# A minibinder against a cupin surface

The surface our binder covers is made of a short strand near the target's N-terminus and the loops and small helix near its C-terminus. The target is a quercetin dioxygenase-like cupin family protein from Streptosporangiales.

Here is the target: MSVVPESVVPGSFVSGTEARRIETPNGVMTTLASPTQGRAGQAVWRVDAKPGMVGPVHAFDTELVWTWLSGAAVVRLGGERYEVGPGDTMVLPADVSRQMYADPEHGFVSVVVASAGARVYNPGGVSDPDACALAPKATERLVPLWAR

And our 80-residue starting binder: SDLSKELFQQFEFMGFFKDKKDVEEMKEIFKNLKIEPGEDPDKILEKIEEKVKNNPKLKKAFKKFKKVAKQLIKELRKEQ

Predicted complex (target, then binder):
Amino acid sequence: MSVVPESVVPGSFVSGTEARRIETPNGVMTTLASPTQGRAGQAVWRVDAKPGMVGPVHAFDTELVWTWLSGAAVVRLGGERYEVGPGDTMVLPADVSRQMYADPEHGFVSVVVASAGARVYNPGGVSDPDACALAPKATERLVPLWAR
Amino acid sequence: SDLSKELFQQFEFMGFFKDKKDVEEMKEIFKNLKIEPGEDPDKILEKIEEKVKNNPKLKKAFKKFKKVAKQLIKELRKEQ
Repeated sequence: MSVVPESVVPGSFVSGTEARRIETPNGVMTTLASPTQGRAGQAVWRVDAKPGMVGPVHAFDTELVWTWLSGAAVVRLGGERYEVGPGDTMVLPADVSRQMYADPEHGFVSVVVASAGARVYNPGGVSDPDACALAPKATERLVPLWAR
Repeated sequence: SDLSKELFQQFEFMGFFKDKKDVEEMKEIFKNLKIEPGEDPDKILEKIEEKVKNNPKLKKAFKKFKKVAKQLIKELRKEQ
């Protein structure tokens, strides 16, 4: 049995201080690992949600795991309501709509794990004339920048 | 183009556009945006800025996301 030689494990380290950060009005998305950041088969990112943030209604085409590290949120998932805080984990099934409401005082910090190539979309689409016409249709899916 | 369509979709998902009217106007701007292969990201941003210059609300919103927009253009082009 041989161990892995010291110099042949390229791409195994992603620097936290040089991590890809995307600043949005809702908070900061920090890539911890992804196909382009460490050559990972998963996408892992940190969400620092601003106090009182109300996220978009959306779904992913694959399963996501969300673990909260600080703060609090209300998560609406498929018609159910969950109150989450530090140490809580939710497994969010593929193709089930969700919306997150960050604690009005503290916001939250969480880590999210998805398969590489996970795509986000609006599960209701835009078939109602009064709905937001620019919401992604069910067939118009994208890999979020922080997961690429 | 596919790049301009994805740029808009990423910005919408990121939450930069909250007002339905502003979302529709920006969608049309991006739909008509012509991006040349290899075009300097700063030139692309100038084209968008020109399109919103006469809409004070959109001009203000665009200033807030310019840095992210430049970053997004660079990241999306790595796969081209």

The binder's first helix lies across target I22, T24 and L142 through W146, while its fourth reaches target R20, L145 and R148. Every structure and binding effect we discuss is computed, and none is measured. Mutations are always in the binder, and each variant is built on and compared with the incumbent, our best design so far.

## 1. E6K and L72A

E6K and L72A greatly weaken predicted binding, and no reliable pose emerges. Binder E6 normally forms a salt bridge with target R148, and binder L72 rests against target L145. Lysine may repel the arginine, and alanine may leave a gap.

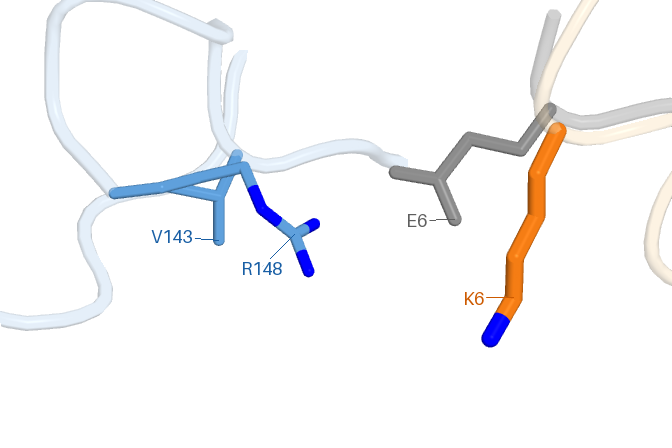
E6K near target V143 and R148, overlaid on the earlier pose, with the old side chain gray, the new one orange and target residues blue. These views use one predicted model apiece and draw its polar contacts as dashes; only those that persist from model to model count as bonds in the text.

## 2. Q10R, E12L, M14F and L76S

In this variant, the modelled association is far weaker than the incumbent's, and its placement is uncertain. Two central binder residues change together: Q10, which hydrogen-bonds to the backbone of target V143 and L145, and M14, which nestles among target I22, T24, L145 and W146. Bulkier replacements may fit neither site.

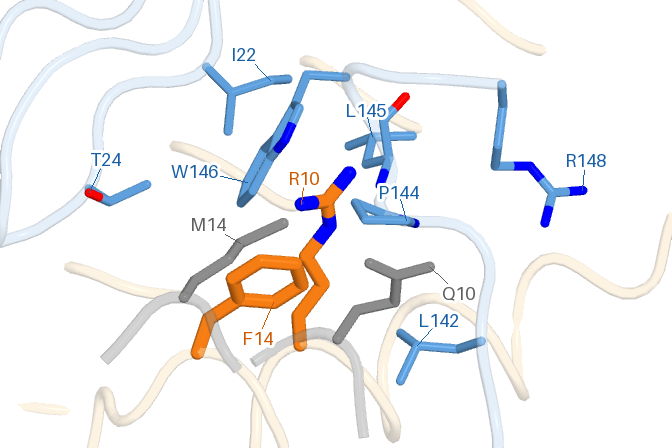
Q10R and M14F overlaid on the earlier pose, near target I22, T24, L145 and W146.

## 3. Q71L and E79R

Following Q71L and E79R, predicted binding is essentially unaltered, so the incumbent stays. Leucine trades the glutamine's hydrogen bond to the backbone of target R21, and its contact with I22, for contact with R20. Binder position 79 loses only glancing contacts. Both positions appear tolerant.

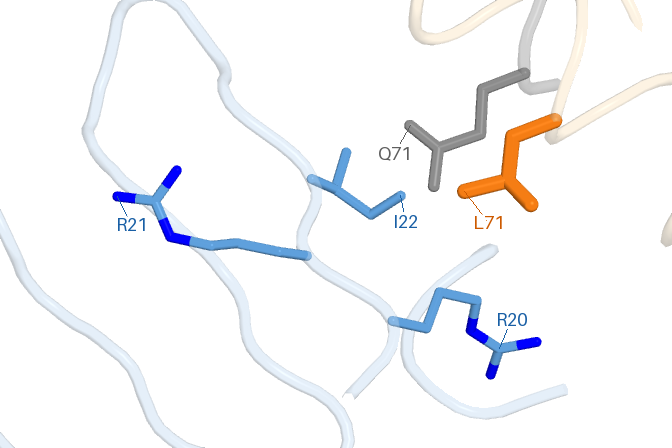
Q71L beside target R20, R21 and I22.

## 4. Q10K, E24I, L72A and L76I

These four mutations sharply weaken predicted binding, leaving no trustworthy pose. Lysine cannot reproduce the binder's Q10 amide, which both donates and accepts hydrogen bonds. But L72A again shortens a side chain facing target L145, so we cannot separate the causes.

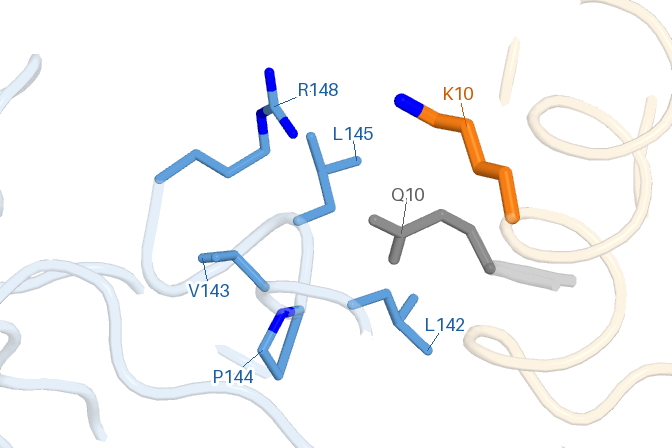
Q10K overlaid on the earlier pose, near target L142 through L145.

## 5. E6V and M14H

With E6V and M14H, the computed interaction is much weaker than the incumbent's, and the binder finds no definite position. Valine cannot make the salt bridge to target R148, while histidine brings a rigid, polar ring to the patch around target I22 and W146. Either could be costly.

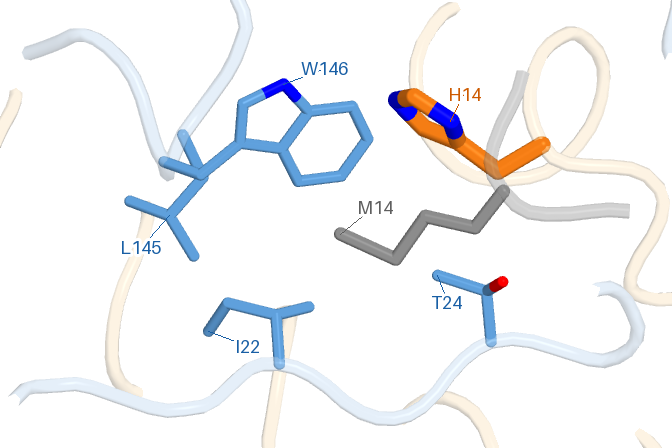
M14H among target I22, T24, L145 and W146.

## 6. F16M and E75R

Following F16M and E75R, predicted binding is greatly reduced, with no dependable pose. The binder gives up a ring that lies against target T24 and P25, and an acid that pairs with target R20. Arginine facing arginine is a plausible source of trouble.

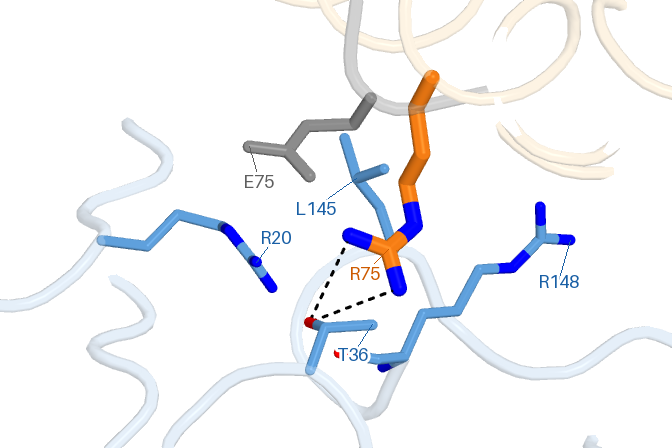
E75R near target R20, T36, L145 and R148.

## 7. F8Y, M14L, F16L and L76N

This set weakens predicted binding, though less drastically. In the binder, L14 keeps only target T24 of methionine's four partners, L16 keeps only P25, Y8 just grazes L134, and N76 lets go of R148.

Notice that binder Q10, though unchanged, loses both backbone hydrogen bonds. New contacts from binder K64 and V68 to target P25 and T24 apparently do not compensate.

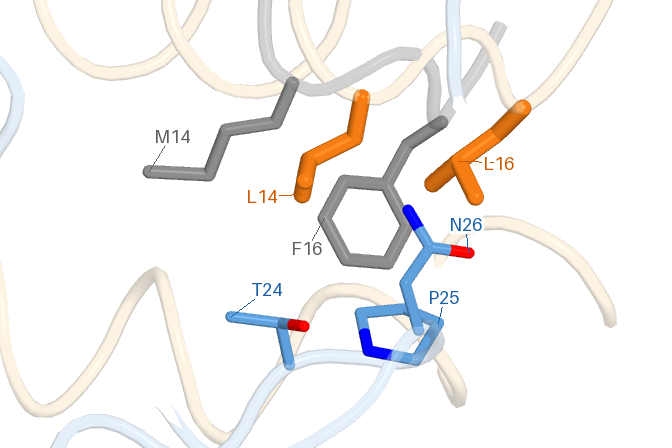
M14L and F16L near target T24, P25 and N26, with the old binder overlaid on the new pose.

## 8. Q10L and E24I

In the Q10L and E24I variant, modelled binding is far weaker than in the incumbent, and the pose is unresolved. Binder E24 has no persistent target contact, so suspicion falls on Q10L. Leucine is about glutamine's size, but its side chain cannot hydrogen-bond to the target backbone.

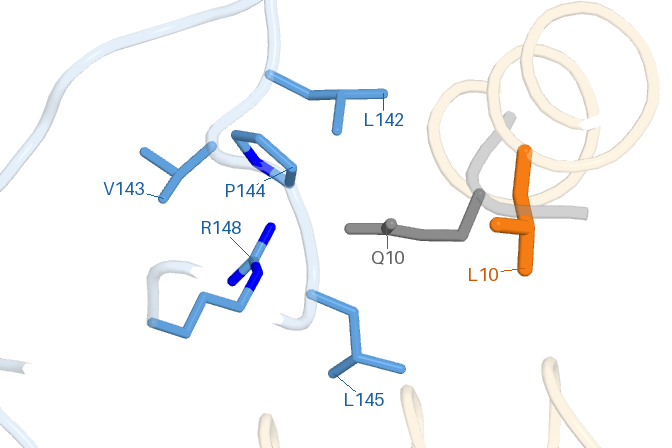
Q10L beside target L142 through L145.

## 9. E6K, F16D, E24H and L72G

Following these mutations, predicted binding drops steeply, and no convincing complex forms. The binder's charge opposite target R148 is reversed, an acid replaces the ring against target P25, and the side chain against target L145 disappears. Glycine may also loosen the fourth helix.

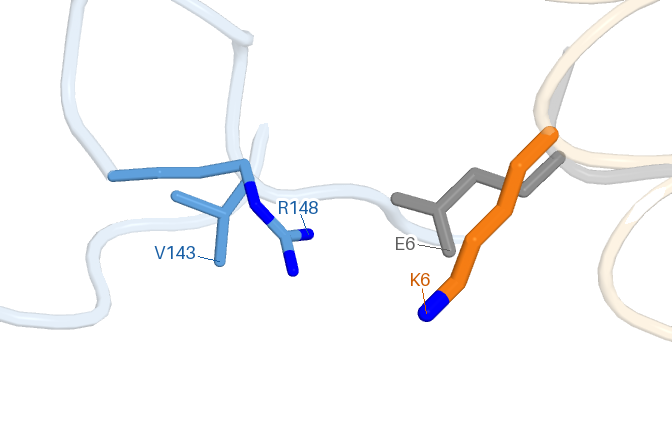
E6K overlaid on the earlier pose, near target V143 and R148.

## 10. E12D, E24D, K27W and E75K

These changes greatly weaken predicted binding and leave the pose in doubt. The aspartates shorten side chains that have little target contact, whereas tryptophan adds bulk beside target L134. E75K again puts a positive charge opposite target R20, which suggests repulsion without proving it.

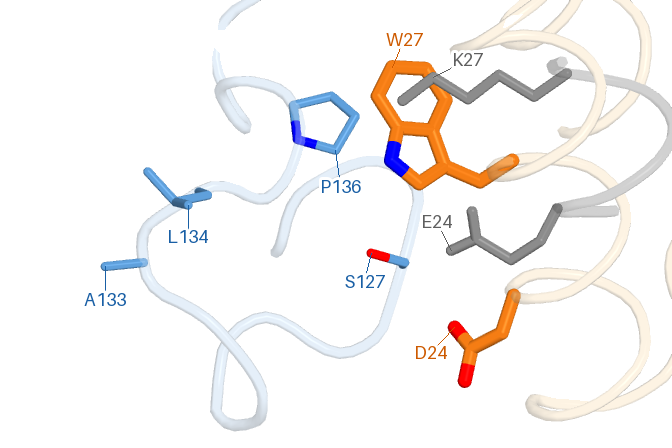
K27W and E24D near target S127, A133, L134 and P136.

## 11. F17I, K27A, V68Y and L76I

In this variant, the predicted interaction is stronger than the incumbent's, and we carry all four mutations forward. Binder V68 only brushes the target strand, but tyrosine settles against I22 and hydrogen-bonds to the backbone of E23. Binder A27 and I76 make lighter contacts than their predecessors, and position 17 still has no lasting one.

Elsewhere, binder F13 gains target L142 and binder E75 gains a salt bridge to R148, while M14 and Q71 lose some contacts. The new link to the strand may help, but no mutation is tested alone.

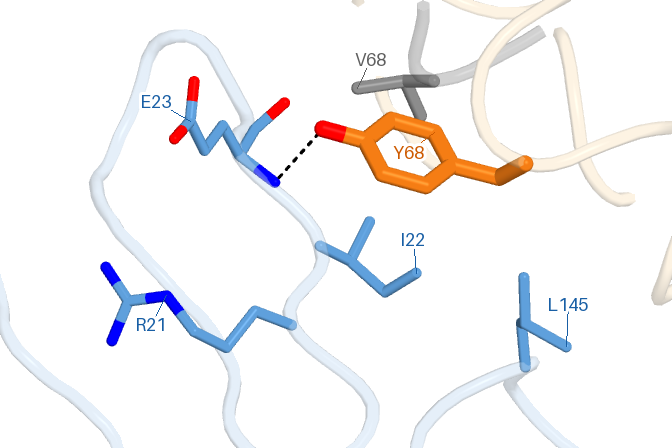
V68Y beside target R21, I22, E23 and L145.

## 12. Y68N and R77N

Following Y68N and R77N, predicted binding is enhanced, giving us a new incumbent. Asparagine at binder position 68 gives up target I22 but keeps the hydrogen bond to the E23 backbone. Binder M14 regains target T24 and W146, and binder Q71 reaches R20.

Perhaps the smaller side chain lets the surfaces settle together. Position 77 makes no sustained target contact either way, though it could act indirectly.

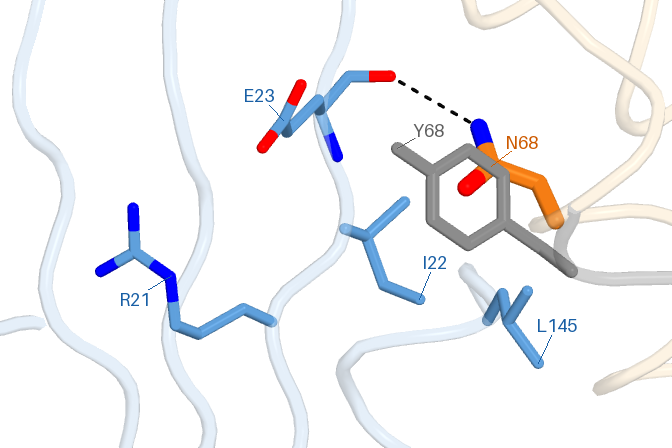
Y68N beside target R21, I22, E23 and L145.

## 13. K5R, E12R, F13M and L72R

This combination greatly weakens predicted binding, even though binder R5 gains a salt bridge to target E140. Binder R12 loosens its contact with target P136, and M13 keeps the ring's partners, perhaps fitting them less snugly. Binder R72 brings positive charge close to target R148, while binder E79 loses its salt bridge to that arginine, so repulsion is a reasonable suspect.

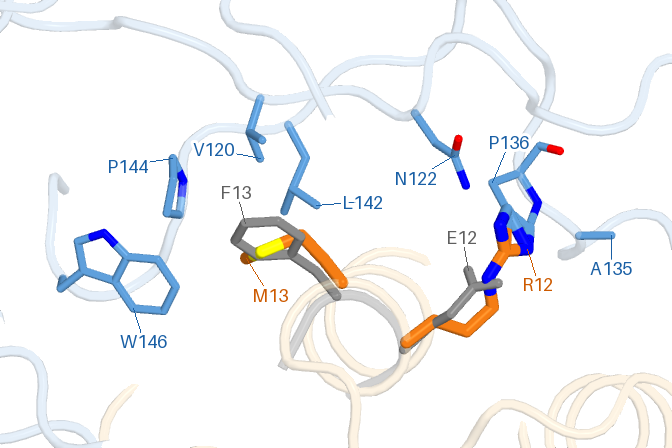
F13M and E12R near target V120, P136, L142, P144 and W146.

## 14. Q9H, M14E, F16Y and E75Q

Here the modelled association is about as strong as the incumbent's, so we keep none of these mutations. Binder H9 hydrogen-bonds to the backbone of target E140, and Y16 preserves the contact with P25. Binder Q75 replaces its salt bridge with hydrogen bonds to target R20 and T36.

Binder E14 retains only target T24 and W146, and Q10 loses one backbone hydrogen bond. Binder F13 gains target P56 and H58, so gains may be offsetting losses.

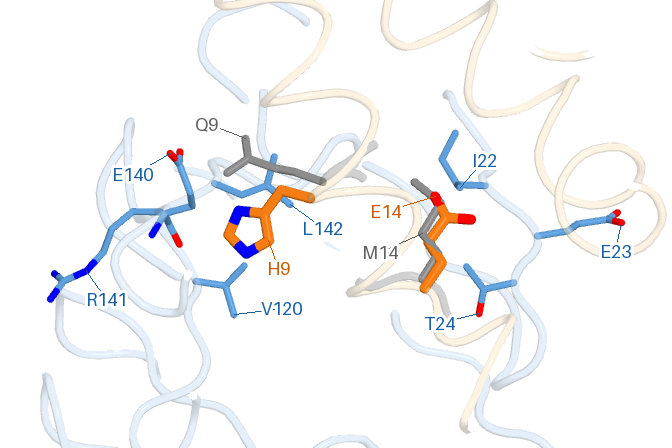
M14E and Q9H near target I22, T24, E140 and L142.

## 15. Q10V and F13L

Following Q10V and F13L, predicted binding is sharply reduced, and the binder cannot be placed reliably. Valine removes the amide that grips the target backbone. Leucine removes the ring lying among target V120, L142, P144 and W146, so neighbouring contacts probably suffer together.

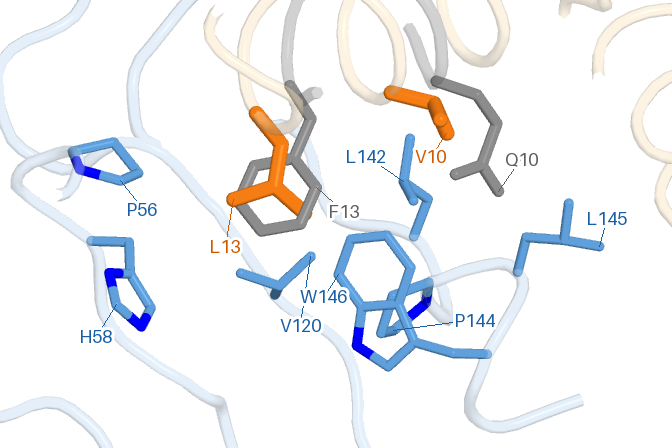
F13L and Q10V near target V120, L142, P144, L145 and W146.

## 16. Q9M and E24L

Q9M and E24L leave predicted binding roughly as it is, and the incumbent stands. Binder M9 loses the hydrogen bond to target E140 but still touches L142, while binder L24 picks up target A135. That hydrogen bond seems dispensable in this combination.

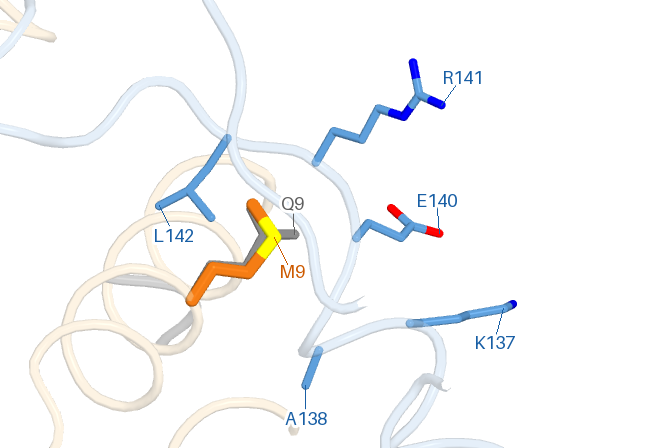
Q9M near target E140, R141 and L142.

## 17. M14F, K43V, K51E and N55S

In this variant, computed binding is far weaker than in the incumbent. Yet binder F14 touches the same four target residues as methionine, and the other three positions stay clear of the target. The contacts do not explain the drop. The ring may fit awkwardly, or the distant changes may disturb the binder's fold.

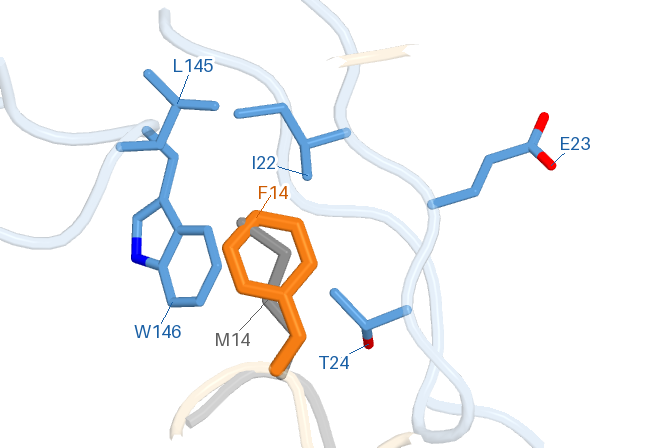
M14F among target I22, T24, L145 and W146.

## What this target wants

Our best design is variant 12, which differs from the start by F17I, K27A, V68N, L76I and R77N. It has a confidently modelled interface and far better predicted binding than the start.

Its sequence is: SDLSKELFQQFEFMGFIKDKKDVEEMAEIFKNLKIEPGEDPDKILEKIEEKVKNNPKLKKAFKKFKKNAKQLIKEINKEQ

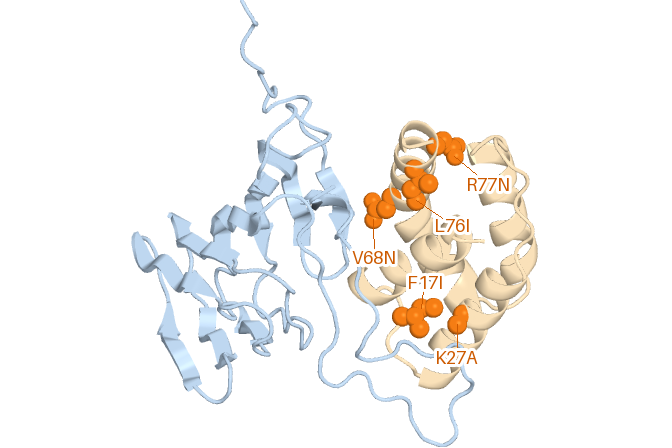
The final complex, with the target pale blue, the binder pale orange and side chains that differ from the start as orange spheres.

Because the mutations come in groups, our advice for each position is an inference. On the binder's first helix, the predictions favor glutamine at 10 to hydrogen-bond with the backbone of target V143 and L145, and phenylalanine at 13 against target P144 and W146. They favor flexible methionine at 14, although glutamate is tolerated in one combination. Just beyond, an aromatic ring at 16 suits target P25.

On the fourth helix, they favor a small hydrogen-bonding residue at 68 for the target's E23 backbone, and leucine at 72 against target L145. Target R148 and R20 are best met by glutamate at binder position 6 and glutamate or glutamine at 75. Binder positions 9, 71 and 79 appear more forgiving.

The predictions disfavor positive charge at binder positions 6, 72 and 75, a ring at 14, a shortened side chain at 72, and every replacement tried for Q10 or F13.